A phenylalanine at the very end of the target chain marks one edge of this site, beside a stretch of sheet that mixes hydrophobic side chains with arginines. The target is a Rhodobacterales sequence annotated as acetolactate synthase, possibly a single domain, and the binder is a helical minibinder of 82 residues.

Target: MTHRRIGVFVALWGALACATTATGQEEALAVPSGLDLRLQEVRLEDGIFGQPRAARFRFVAPAIGEGASFADVEADFAYLCENLALPWLAERGENVPRVVISYAARDIEFGAIDPEIVQFFDAFRVENGTCIWENF

Starting binder: MSEEEKKEIARELGNRILEELLEKGIITEEELKEGQKELEEKLKKGEPFSKDLQDKIKQAVNSGLFQDLFITYNAIIAELKQ

All structures here are models, and every effect on binding is predicted from them rather than measured. Replacements are always in the binder, and each variant is made from the parent, the best design up to that point.

The first variant pairs F70I with I71L in helix 4. Binder F70 rests on target F121 and F136, and I71 on target Q51, A123 and F136. The predicted consequence is weakened binding. No reliable pose emerges. Both side chains stay hydrophobic, so shape probably matters at one or both positions.

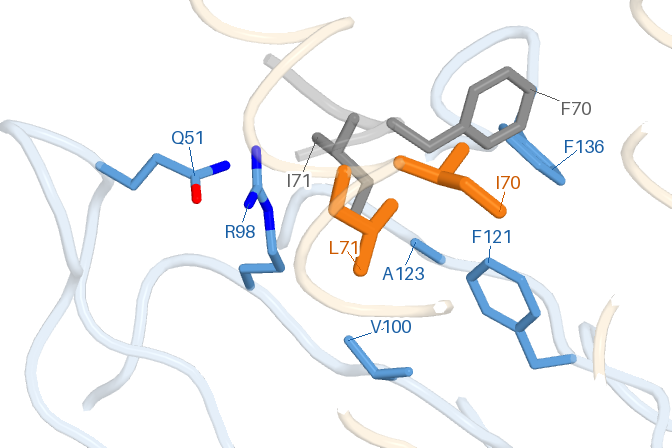
F70I and I71L near target F121, A123 and F136, with old side chains gray, new ones orange and target residues blue. Throughout, dashed lines are the polar contacts of just the one model drawn; the text goes by what most predictions agree on, which may be fewer bonds.

Next come L13F and N62M. L13, in helix 1, touches target F49, while loop residue N62 hydrogen-bonds to target R58 and the backbone of E109, G111 and A112. This variant should bind about as well as the parent, which stays. F13 still meets F49, and M62 moves to target I113 and P115, its backbone bonding to Q119. New contacts with target F110 may offset the lost polar network.

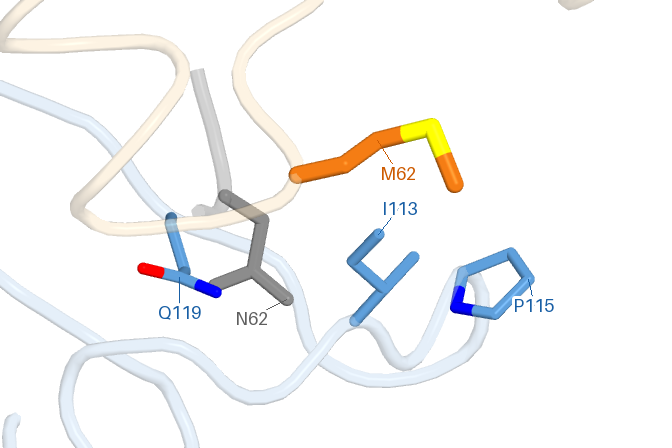
N62M with target I113, P115 and Q119, the old binder overlaid on the new pose.

K58S, L65A and L69F go in together. K58, in helix 3, lies against target F70 and F136 and bonds to the latter's backbone; L65 and L69 cover target F49. I'd call the set a heavy loser for predicted binding. The model cannot place it confidently, perhaps because two shortened side chains give up too much nonpolar surface.

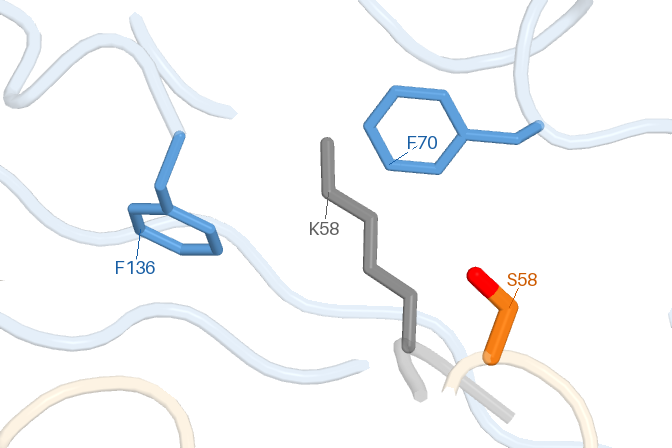
K58S beside target F70 and F136.

Another variant combines E23K, N62K and G64E. E23 makes no lasting target contact, N62 holds its polar network, and G64, early in helix 4, only grazes target I48, R56 and F110. In the model, this binder outperforms the parent and replaces it. E64 lies against target R56 and F110, forms a salt bridge with R58 and bonds to the G111 backbone. K62 makes just a backbone bond to target Q119, and K23 stays clear. An acid beside two arginines is the likeliest source of the gain, though it is not tested alone.

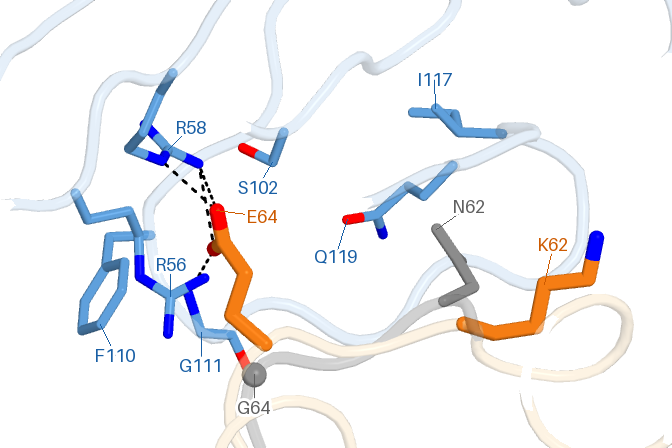
N62K and G64E with target R56, R58, F110, G111 and Q119, the old binder overlaid on the new pose.

Q54M and F70L both involve target F136: Q54 touches it from helix 3, and binder F70 touches both it and target F121. Predicted binding goes up, and this becomes the parent. M54 and L70 both meet F136, although the F121 contact lapses. E64 adds a salt bridge to target R56, and L65 reaches target F110 and G111. Methionine may suit the aromatic ring better than glutamine, or the smaller leucine may let the helix settle.

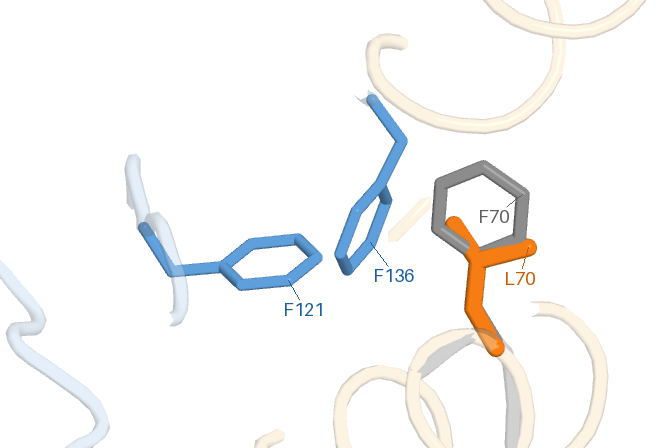
F70L with target F121 and F136.

L13I is paired with D55N. L13 sits on target F49, and D55, in helix 3, has no regular partner on the target. The pair appears to impair modelled binding. I13 keeps F49, N55 stays unengaged and L70 reaches target F121, but L65 leaves target F110 and G111. The cost may be an indirect shift of the binder.

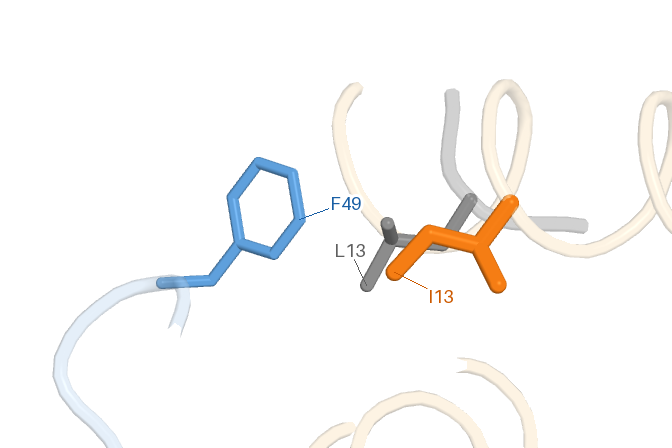
L13I beside target F49.

L13I is now combined with F66L, at a helix 4 position without sustained target contact. The computed consequence is weaker binding. The contacts shift as before, and the E64 bridge to target R56 also goes. The shared replacement makes isoleucine the suspect, since its beta branch suits helices less well than leucine, but neither variant isolates it.

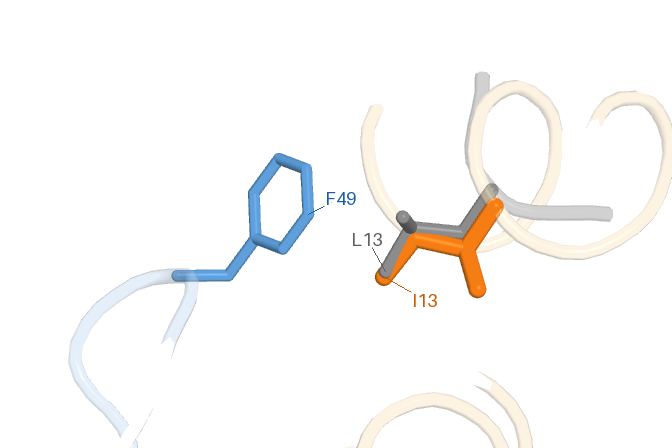
L13I and target F49 in the variant that also carries F66L.

L13M, Q67M and N74G follow. L13 contacts target F49. In helix 4, Q67 bonds to target R56 and Q119 and leans on F121, while N74 bonds to the target E134 backbone and touches F136. This variant should bind far less tightly than the parent. It has no dependable pose. Methionine cannot reproduce the amide's hydrogen bonds, and glycine both removes a side chain and may loosen the helix.

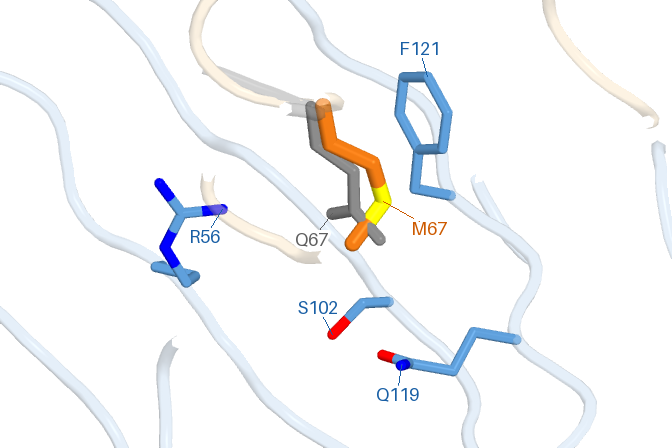
Q67M among target R56, Q119 and F121.

E64W and T72Y put aromatic rings into helix 4. E64 bridges target R56 and R58, and T72 nestles against target I48 and F49. I'd call this a big loser for expected binding. No convincing complex forms in the model. Tryptophan forfeits the charge pairing, and either ring may be too bulky.

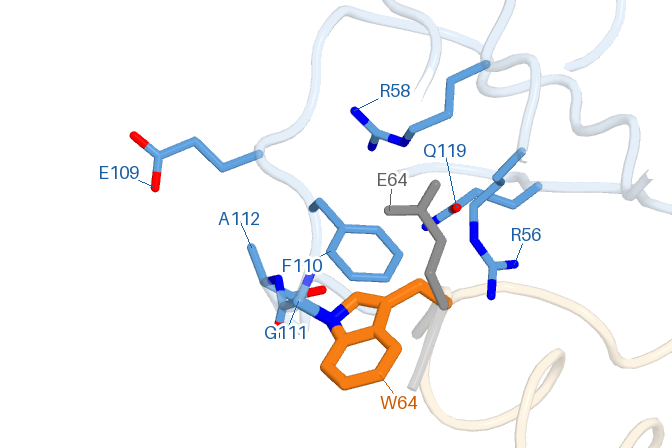
E64W near target R56, R58, F110 and G111.

K24Q comes with D68T. K24, in helix 1, has no steady partner on the target; D68, in helix 4, pairs with target R56 but also sits near the acidic E45. As computed, the binder outperforms the parent, and both replacements carry forward. T68 hydrogen-bonds to R56 and touches target I48, while Q24 stays off the interface. K58 and L70 regain target F70 and F121 respectively, though E64 loses its R56 bridge. Threonine plausibly removes the repulsion from E45 while keeping a polar link and offering I48 a methyl group.

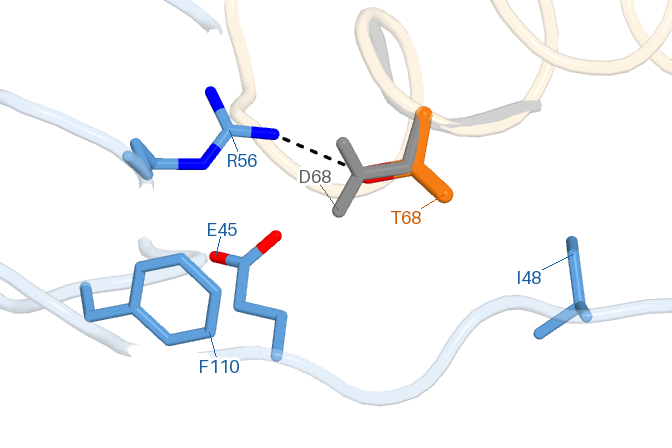
D68T with target E45, I48 and R56.

Q59E and E79A come next. Q59, in helix 3, touches target F70, and E79, late in helix 4, bonds to target Q51. Predicted binding goes down. E59 keeps its contact, A79 has none, and K58 slips off target F121. The missing hydrogen bond could be responsible, as could extra negative charge facing an acidic target.

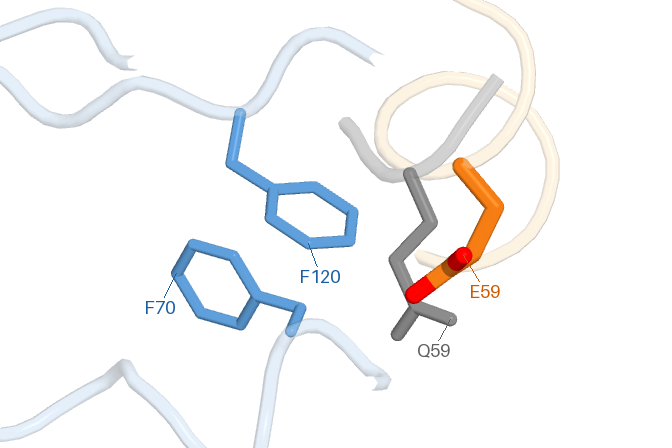
Q59E near target F70 and F120.

E64L and Q67W replace two polar residues: E64 pairs with target R58 and bonds to the G111 backbone, and Q67 bonds to target R56 and Q119. The pair appears to impair predicted binding severely. The pose is uncertain, and the arginines are probably left short of polar partners.

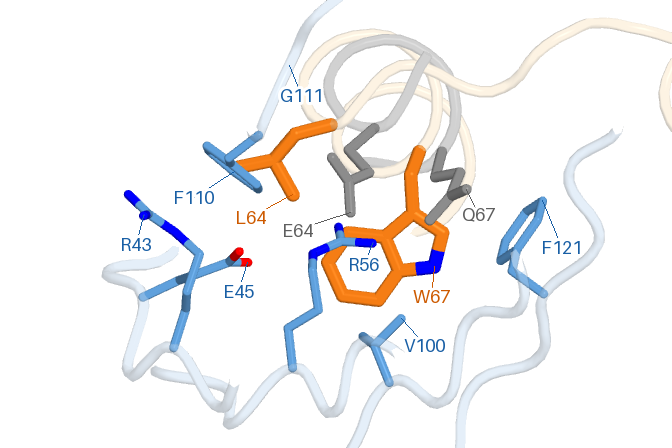
E64L and Q67W near target R56, F110 and F121, the variant overlaid on the parent's pose.

L13I and E64W are tried together, changing the residue on target F49 and the one paired with target R58. The expected consequence is greatly weakened binding. Again the model finds no settled pose. The other L13I variants keep theirs, which points toward the loss of the glutamate.

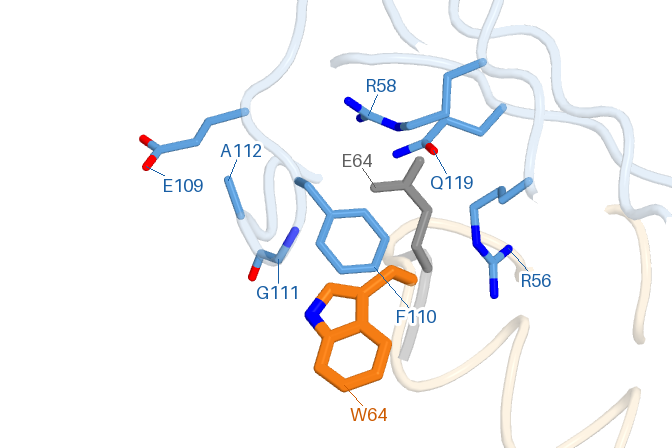
E64W with target R56, R58 and F110 in the variant that also carries L13I.

T72I and A75F enlarge neighbors on helix 4. T72 contacts target I48, F49 and Q51, and A75 just brushes target Q51 and R98. This variant should bind much less tightly than the parent. I72 keeps the same partners and F75 spreads over target G50, Q51 and P52, but I9 leaves target F49 and K58 leaves target F121. The added bulk may lever the binder out of position.

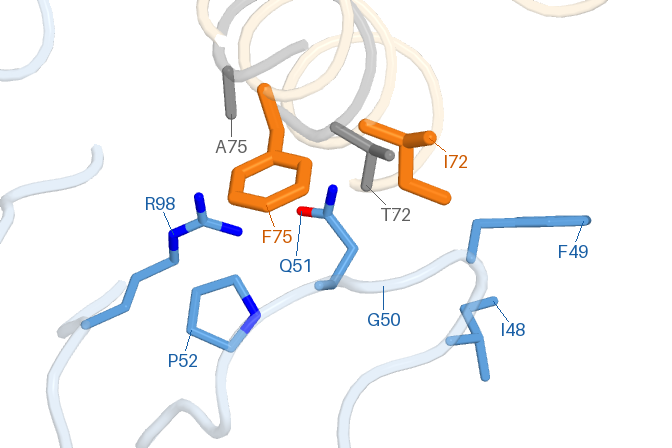
T72I and A75F along target I48, F49, G50, Q51 and P52.

Q67G is paired with A75K. Q67 engages target R56, Q119 and F121, and A75 lies near target R98. I'd call this a loser for modelled binding, by a wide margin. No trustworthy pose results. Glycine discards the glutamine's contacts, and lysine may bring positive charge too close to R98.

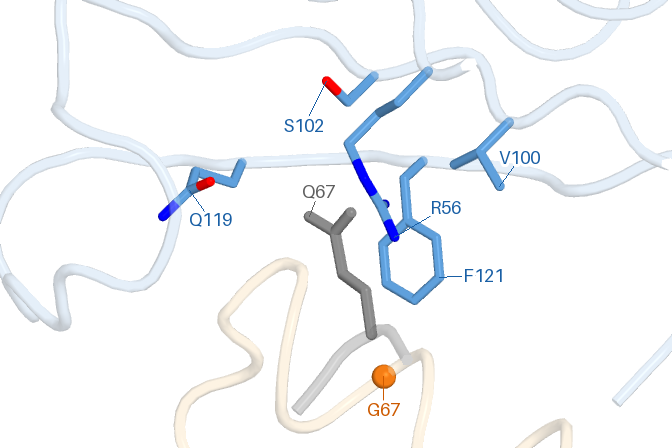
Q67G near target R56, Q119 and F121.

K58V and K62S remove two lysines. K58 spans target F70, F121 and F136 and forms a salt bridge with D122; K62 reaches target Q119 only through its backbone. In the prediction, the binder badly underperforms the parent. V58 holds no lasting contact, and M54 and Q59 lose target F136 and F70. S62 keeps Q119 and adds a backbone bond to target D114, so the damage more likely comes from position 58.

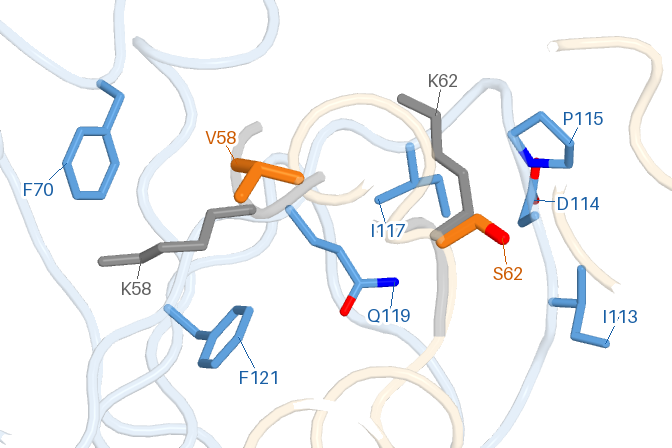
K58V and K62S with target F70, D114, Q119 and F121.

K62L goes in with I71A. K62 has its backbone bond to target Q119, while I71 sits among target R98, V100, F121, A123 and F136. Computed binding falls sharply. The variant cannot be placed with confidence. Alanine presumably leaves a gap in this largely nonpolar patch, though leucine at 62 may contribute.

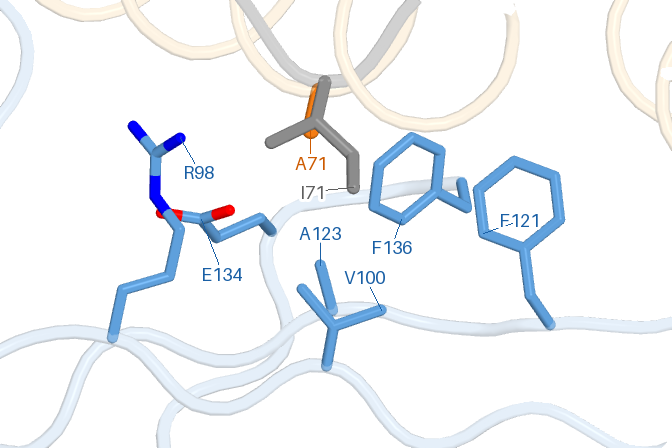
I71A among target R98, V100, F121, A123 and F136.

The best design is the parent reached with K24Q and D68T, which also carries E23K, Q54M, N62K, G64E and F70L. Its modelled interface is confident, and it is predicted to bind far better than the start.

Final binder: MSEEEKKEIARELGNRILEELLKQGIITEEELKEGQKELEEKLKKGEPFSKDLMDKIKQAVKSELFQTLLITYNAIIAELKQ

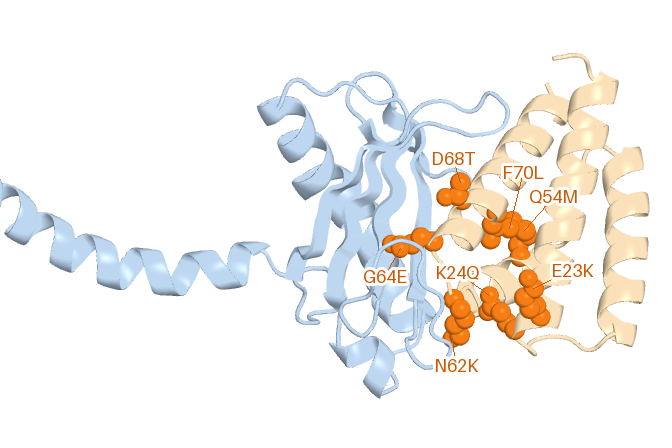
The final complex, with the target pale blue, the binder pale orange and side chains that differ from the start as orange spheres.

The predictions favor a binder whose helix 4 is polar at its start and hydrophobic in its middle, with the caveat that every replacement was tested in company. Target R56 and R58 are best met by an acid at binder position 64, a glutamine at 67 and a small, neutral hydrogen-bonding residue at 68, where an acid would face target E45. The patch around target F121 and F136 favors M54, L70 and I71, with N74 bonding to the nearby backbone and a long, basic K58 reaching across to target D122. Target I48 and F49 suit I9, L13 and a compact T72, and target Q51 takes a hydrogen bond from E79. Position 62 seems more tolerant, since its final contact uses only backbone. The predictions argue against hydrophobic replacements at 64 or 67, shortening 58 or 71, added bulk at 72 or 75, glycine at helix 4 contact positions and, more tentatively, isoleucine at 13.